Designing an antibody against a Methylobacterium DUF6894 protein

The target is a DUF6894 domain-containing protein from Methylobacterium, possibly just one domain of it: MSCYYFHFQVGSRLIRDTRGVELAEPGEIINCSEHIAVLLRRRACREPEWKEAIIHVEDKERRFSLFLPIARFAGAIPRLQA

The starting antibody Fv, numbered sequentially along its heavy (H:) and light (L:) chains, is: VH: QVQLVQSGSEVKKPGASVKVSCKASGYTFTNYIISWVRQAPGQGLEWMGWIQIFWGFTKYGNNLQGRVTVTTDTSTATAYMEVRSLTSDDTAVYYCARSNLFLVESGFDVWGQGTLVTVSS VL: DVVMTQSPLSLPVTLGQPASISCRSSQSFVDDSFGSYINWFQQRPGQSPRRLIYKVSNRDSGVPDRFSGSGSGTTFTLKISRVEAEDVGIYYCMQSLFIPFTFGQGTKVEIK

Structure prediction before any mutation:
Amino acid sequence: MSCYYFHFQVGSRLIRDTRGVELAEPGEIINCSEHIAVLLRRRACREPEWKEAIIHVEDKERRFSLFLPIARFAGAIPRLQA
Amino acid sequence: QVQLVQSGSEVKKPGASVKVSCKASGYTFTNYIISWVRQAPGQGLEWMGWIQIFWGFTKYGNNLQGRVTVTTDTSTATAYMEVRSLTSDDTAVYYCARSNLFLVESGFDVWGQGTLVTVSS
Amino acid sequence: DVVMTQSPLSLPVTLGQPASISCRSSQSFVDDSFGSYINWFQQRPGQSPRRLIYKVSNRDSGVPDRFSGSGSGTTFTLKISRVEAEDVGIYYCMQSLFIPFTFGQGTKVEIK
Repeated sequence: MSCYYFHFQVGSRLIRDTRGVELAEPGEIINCSEHIAVLLRRRACREPEWKEAIIHVEDKERRFSLFLPIARFAGAIPRLQA
Repeated sequence: QVQLVQSGSEVKKPGASVKVSCKASGYTFTNYIISWVRQAPGQGLEWMGWIQIFWGFTKYGNNLQGRVTVTTDTSTATAYMEVRSLTSDDTAVYYCARSNLFLVESGFDVWGQGTLVTVSS
Repeated sequence: DVVMTQSPLSLPVTLGQPASISCRSSQSFVDDSFGSYINWFQQRPGQSPRRLIYKVSNRDSGVPDRFSGSGSGTTFTLKISRVEAEDVGIYYCMQSLFIPFTFGQGTKVEIK
């Protein structure tokens, strides 16, 4: 239903998601971010600056923004309530 | 009405720690971020760090890692900031400020009244 | 860290005259979401900061329409169309895209 962009902040760099992801429900943002965080943590094993990386999620209309540090996706994380 | 009410002023000696509280009321505490911002006498504002209350995520300013800890008690809707190993350079007014968890780009819409921490020997 | 540089640092103004404050960032924000992440705060003497403008140009609730914000790229401006006595204080810009968030040095507005 809505397009969400998953940008990465690494140090002073911003790596933009120009494609975006169509999500039916806002609750799926956390699920997508968890998947991305697993992949980025693998990169952090070889590139330590990625340990402090932040996923910056925003919607197409820029009425929503969320900052998710990848280091915090270990263990159970409460799901968003719409 | 939405409020952030901070603990009273503190006088500390170098090497001590200080813990400032920030009690929230009038809104759903866990839907927000609490940031801590300090202002040395006659100086500008410095962002010290935040906690995203819903998830417990913290981040700190680059020059403050290791000395600053931000926590919350959600049962009392209270945020805390502790600064350890104080020096005279830490003399400042410390503010808590909130931002909406999903609207971080909009900055801080509500500020606490500030807490003066004076570090002197 | 992203450096935010304000100009001027001291701004004496005559009542009823316009005032303009500039804020320049060390990072370019052209063509991305960064343009949404510039905020302006007012700090009256002896008070906490108060949000005036968010997302470059949006006035906060209760902020008079004599305040306006604009800018893009690396340069952002706060304008007061007609300065009133209650506008005395220090004005700060802040970027809220890169962690850590950073403020300009402040601009002290005084009535001369």

Every structure and binding effect described here is computed, and none has been measured.

Trial 1 makes two swaps, H:V104I/L:F98L, and the pair outperforms the starting design in silico. In CDR-H3, isoleucine does what valine did, hydrogen bonding through its backbone to target S65 and resting against target F67 (residues without a prefix belong to the target). In CDR-L3, the smaller leucine keeps phenylalanine's contact with L14 and trades S12 for Q9, while neighbouring L:L97 loses its hydrogen bond to Q9. Leucine may fit this spot better, but the trial cannot divide the credit. Both swaps carry forward into the running best.

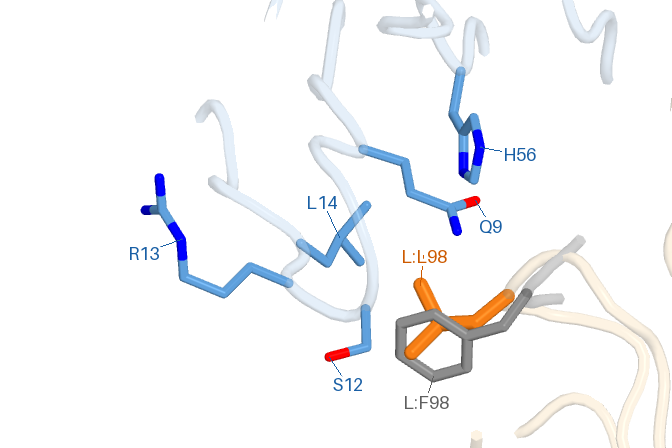
L:F98L near target Q9, S12, R13, L14 and H56, with the old side chain in gray, the new one in orange and target residues in blue. The close-ups each come from a single predicted structure, whose polar contacts are dashed; the text counts only contacts that most of the models share.

Trial 2, H:L103P/L:G35E, scores far below the running best. Beforehand, H:L103 lies against R63 and L:G35 grazes R62; afterwards, the complex has no reliable predicted arrangement. Proline restricts the backbone and replacing glycine removes flexibility, so either swap could distort its loop. Both are dropped.

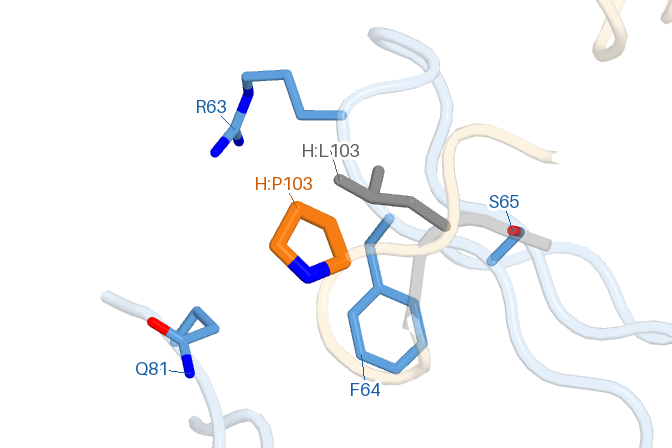
H:L103P near target R63, F64, S65 and Q81, with the variant laid onto the earlier design's pose.

Trial 3 tries L:Q27H in CDR-L1, and predicted binding stays about the same. The glutamine only brushes S12, and histidine makes no lasting contact with the target. There seems to be little to lose at this edge of the interface in the current pose. Glutamine stays.

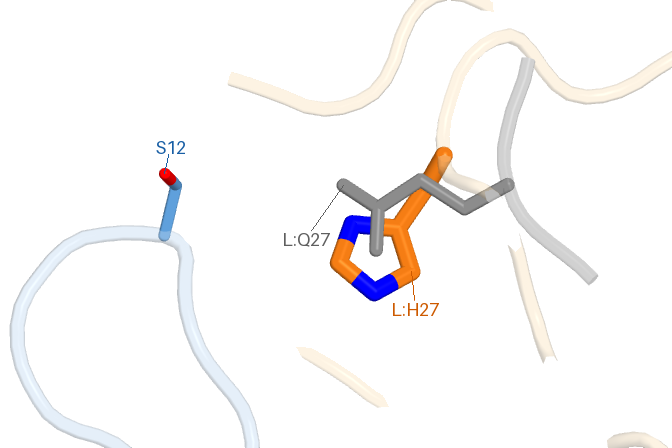
L:Q27H beside target S12.

In trial 4, L:L98N is predicted to impair binding severely. Leucine sits against Q9 and L14, whereas the asparagine variant cannot be placed on the target with confidence. The two side chains are similar in size and shape, which suggests that the target's L14 needs a nonpolar partner. The swap is rejected.

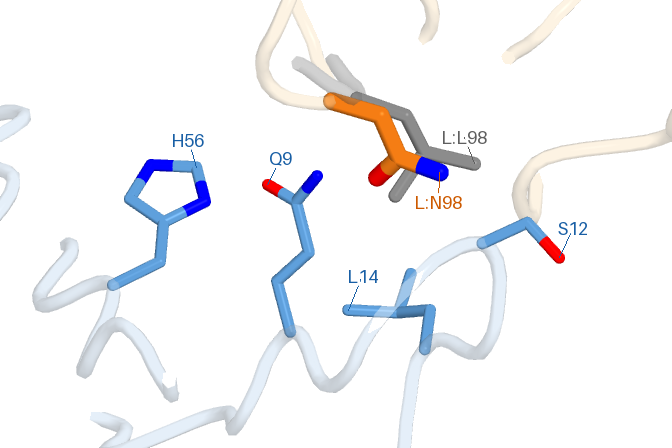
L:L98N among target Q9, S12, L14 and H56.

With H:I104T, trial 5 underperforms the running best in silico by a wide margin. Isoleucine contacts F67 and bonds through its backbone to S65, but with threonine the docking becomes uncertain. Threonine is shaped much like the original valine, so the likely problem is its hydroxyl, which is costly to bury without a partner. Isoleucine remains.

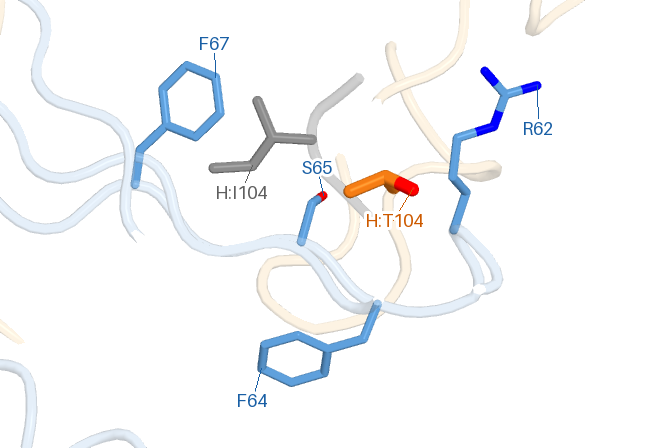
H:I104T near target R62, F64, S65 and F67, with the variant superimposed on the earlier design's pose.

Trial 6 introduces L:D31S in CDR-L1 and is predicted to bind more tightly. The aspartate forms a salt bridge with R16, while serine gives that up and makes only glancing contact with R62. These contacts do not explain the gain, though exposed salt bridges often contribute little because water competes for both charges. This design becomes the running best.

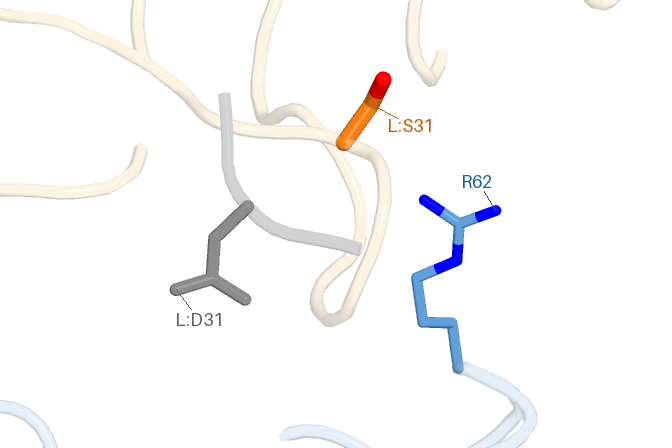
L:D31S near target R62, with the old binder laid onto the new pose.

Trial 7 swaps L:Q27K and scores below the running best. In the updated pose, the glutamine hydrogen bonds to the backbone of S12, which lysine merely skims. Losing that bond is a plausible cost, and one that histidine did not face in trial 3, when the bond was absent. Lysine is not kept.

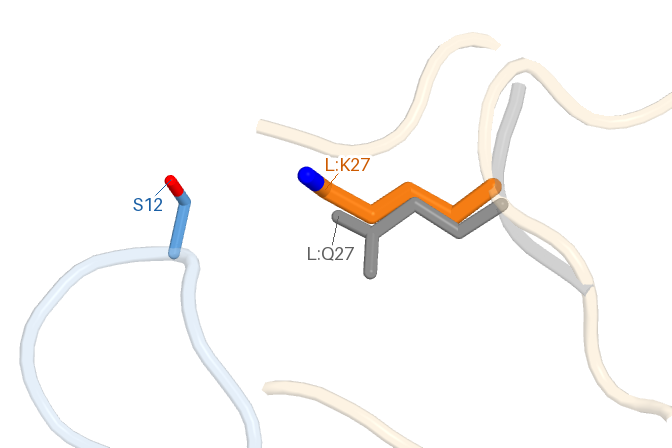
L:Q27K beside target S12.

H:Q52I, the CDR-H2 swap of trial 8, is predicted to weaken binding. Glutamine hydrogen bonds to the backbone of F67, something an isoleucine side chain cannot do, and only slight contact remains. H:I104 also shifts from S65, L66 and F67 toward R63. The exposed backbone of this target strand seems to want a polar partner, and glutamine is retained.

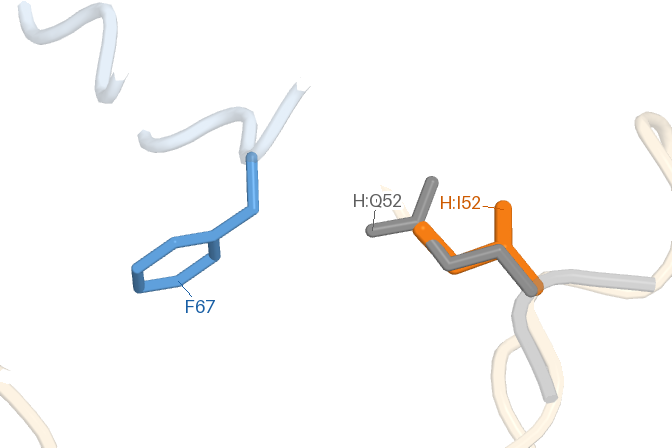
H:Q52I beside target F67.

Trial 9, L:I99T, scores level with the running best. Isoleucine touches I54 and F67 and bonds to Q9 through its backbone. Threonine loses I54, keeps the rest and adds a side-chain hydrogen bond to Q9, while elsewhere the salt bridge between H:K59 and E52 disappears. Gains and losses may cancel, and unlike at H:104, the hydroxyl has an evident partner. The running best is unchanged.

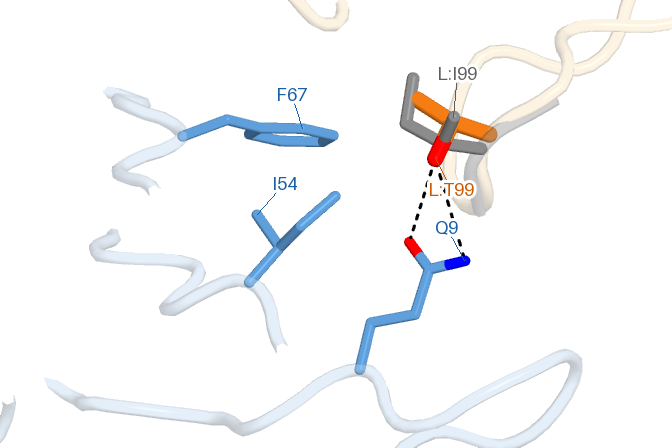
L:I99T among target Q9, I54 and F67.

Trial 10 tests L:L98S, which is predicted to bind far more weakly. Serine loses leucine's contact with L14 and hardly reaches Q9, and the backbone hydrogen bonds from H:I104 and H:E105 to S65 also vanish. Together with the asparagine result, this suggests that nonpolar bulk at L:98 helps seat the wider interface. Leucine stays.

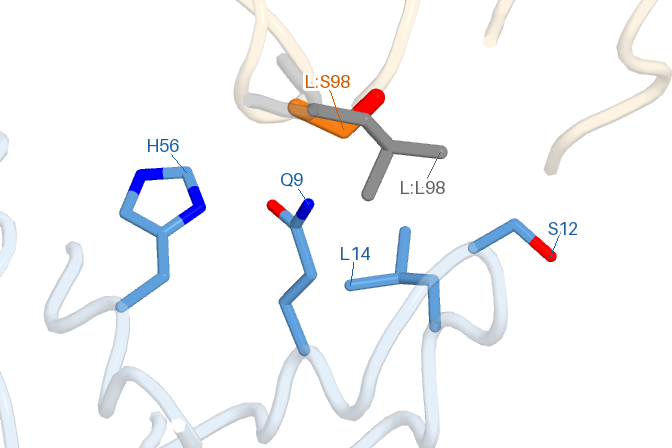
L:L98S among target Q9, S12, L14 and H56.

In trial 11, L:S96A underperforms in silico. Serine and alanine both make only marginal contact with F67, so direct contacts do not account for the drop. H:E105 does lose its backbone bond to S65, hinting that the serine hydroxyl supports the neighbouring heavy-chain loop. The swap is set aside.

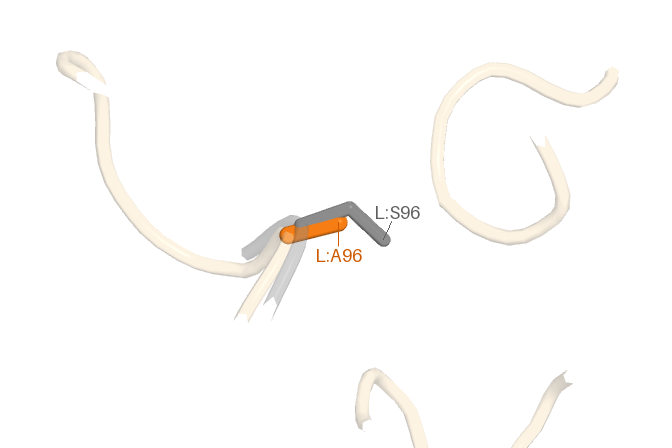
L:S96A, with no target residue close enough to be drawn.

Trial 12 combines H:F102Y/L:L98F and scores below the running best. Tyrosine keeps phenylalanine's contacts with F64, L66 and L80 and its backbone pairing with S65, and adds a hydrogen bond to the backbone of P78. The restored L:F98 touches L14 but no longer Q9. Although new hydrogen bonds appear elsewhere, H:I104 and H:E105 lose theirs to S65, which may outweigh the additions. Neither swap can be blamed alone, and neither is kept.

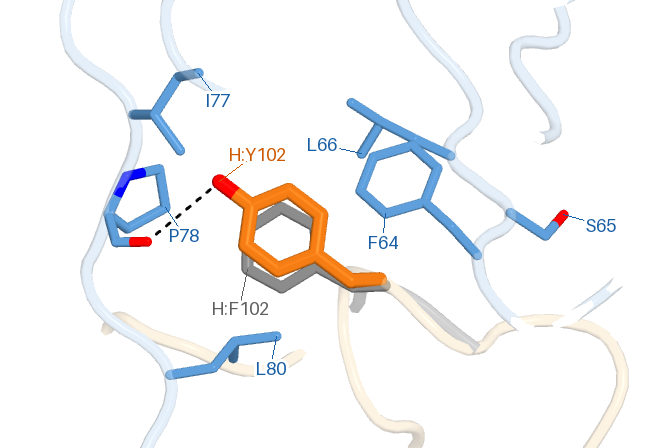
H:F102Y near target F64, S65, L66, I77, P78 and L80.

Trial 13 places H:G107R in CDR-H3 and is predicted to improve binding. Glycine has no steady contact with the target, whereas arginine lies along S65 and hydrogen bonds to both its backbone and its side chain. H:I104 moves too, giving up its S65 bond and its contacts with L66 and F67 to touch R62 and pair with the backbone of R63. Arginine's reach and hydrogen bond donors probably drive the gain, since a similar shift of H:I104 accompanied a decline in trial 8. The arginine joins the running best.

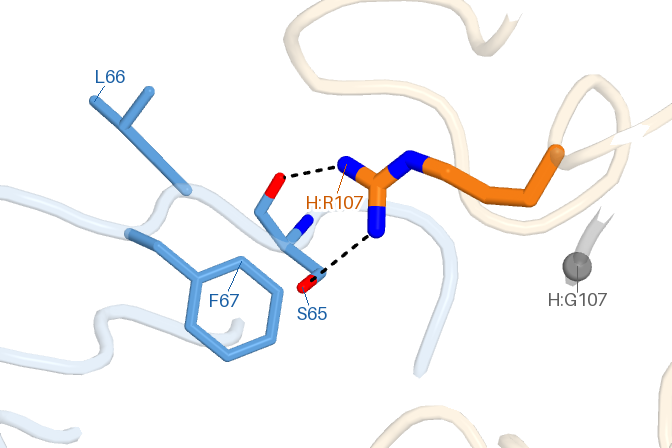
H:G107R near target S65, L66 and F67.

Trial 14, L:S36N in CDR-L1, leaves predicted binding essentially unchanged. Both small polar residues rest against R62, and asparagine adds no new bond, while H:I104 loses its contact with R62. Either side chain appears acceptable here, and serine remains.

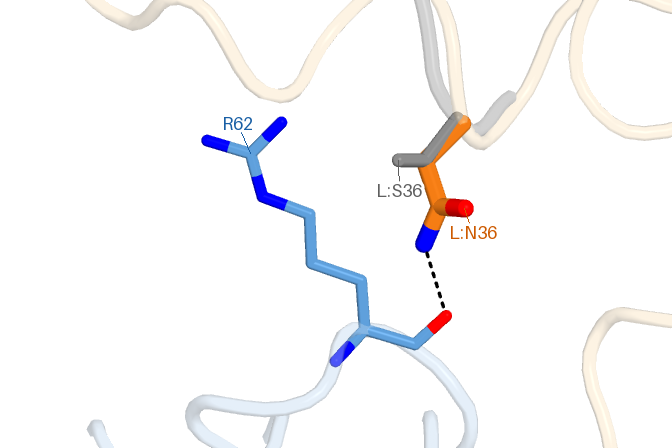
L:S36N beside target R62.

Trial 15 makes the reversion H:I104V, which performs on a par with the running best in silico. Valine keeps isoleucine's contacts with R62, R63, F64 and S65, along with the backbone pairing to R63. The extra carbon evidently matters little in this setting. That hints that L:F98L supplied the gain in trial 1, although the loop sat differently then. Isoleucine stays.

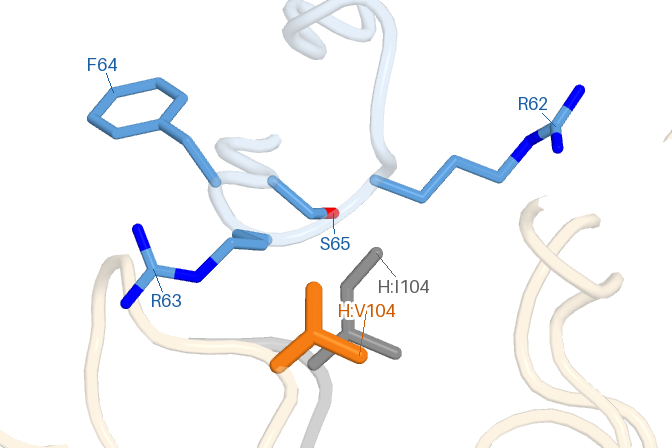
H:I104V alongside target R62, R63, F64 and S65.

Trial 16 pairs H:L101Y/L:S36R and is predicted to bind more weakly. In CDR-H3, tyrosine exchanges leucine's contact with L66 for one with P78. The arginine gains a salt bridge to E58 and a hydrogen bond to the backbone of D59, but sets its positive charge beside R62, which loses its hydrogen bond with L:D32 and its contact with H:I104. Charge repulsion, the lost L66 contact or both could be responsible. Both swaps are discarded.

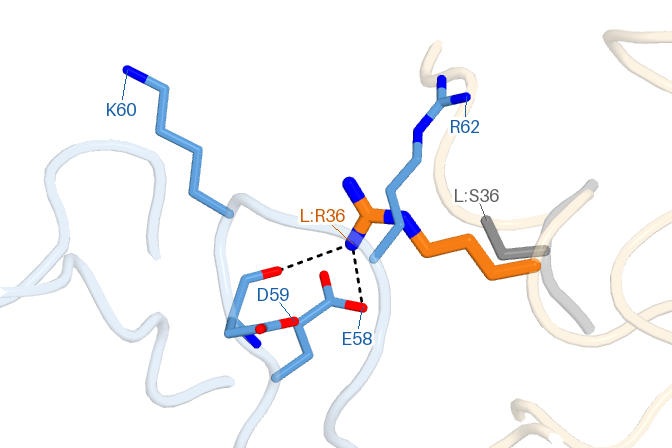
L:S36R near target E58, D59, K60 and R62.

The overall best is the design from trial 13, which carries H:V104I/H:G107R/L:D31S/L:F98L and scores far above the starting design. Its interface is predicted with confidence, and its sequence is: VH: QVQLVQSGSEVKKPGASVKVSCKASGYTFTNYIISWVRQAPGQGLEWMGWIQIFWGFTKYGNNLQGRVTVTTDTSTATAYMEVRSLTSDDTAVYYCARSNLFLIESRFDVWGQGTLVTVSS VL: DVVMTQSPLSLPVTLGQPASISCRSSQSFVSDSFGSYINWFQQRPGQSPRRLIYKVSNRDSGVPDRFSGSGSGTTFTLKISRVEAEDVGIYYCMQSLLIPFTFGQGTKVEIK

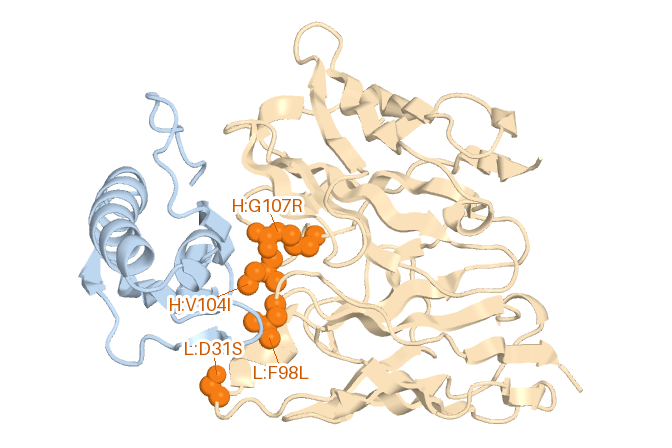
The whole final complex, with the target in pale blue, the binder in pale orange and the side chains that differ from the start as orange spheres.

The predictions favor a binder that satisfies the backbone of the target's R63 to F67 stretch and covers the nonpolar surface around it. Glutamine at H:52 bonds to F67, arginine at H:107 bonds to S65, and the backbones of H:102 and H:104 pair with S65 and R63. H:104 suits a branched nonpolar side chain, either valine or isoleucine. H:W50, H:F54, H:W55, H:F57, H:L101 and H:F102 cover a patch including F64, L66, F67, L68, P78 and L80, though none was varied alone.

On the light chain, the predictions favor leucine at L:98 against Q9 and L14, serine over aspartate at L:31, glutamine over lysine at L:27 and serine over alanine at L:96. L:99 accepts isoleucine or threonine, and L:36 accepts serine or asparagine beside R62. The clearest things to avoid are polar side chains at L:98 or H:104 and the loss of the hydrogen bond at H:52. Proline at H:103, glutamate at L:35, tyrosine at H:101 or H:102 and arginine at L:36 also deserve caution, although each was tried only alongside another swap.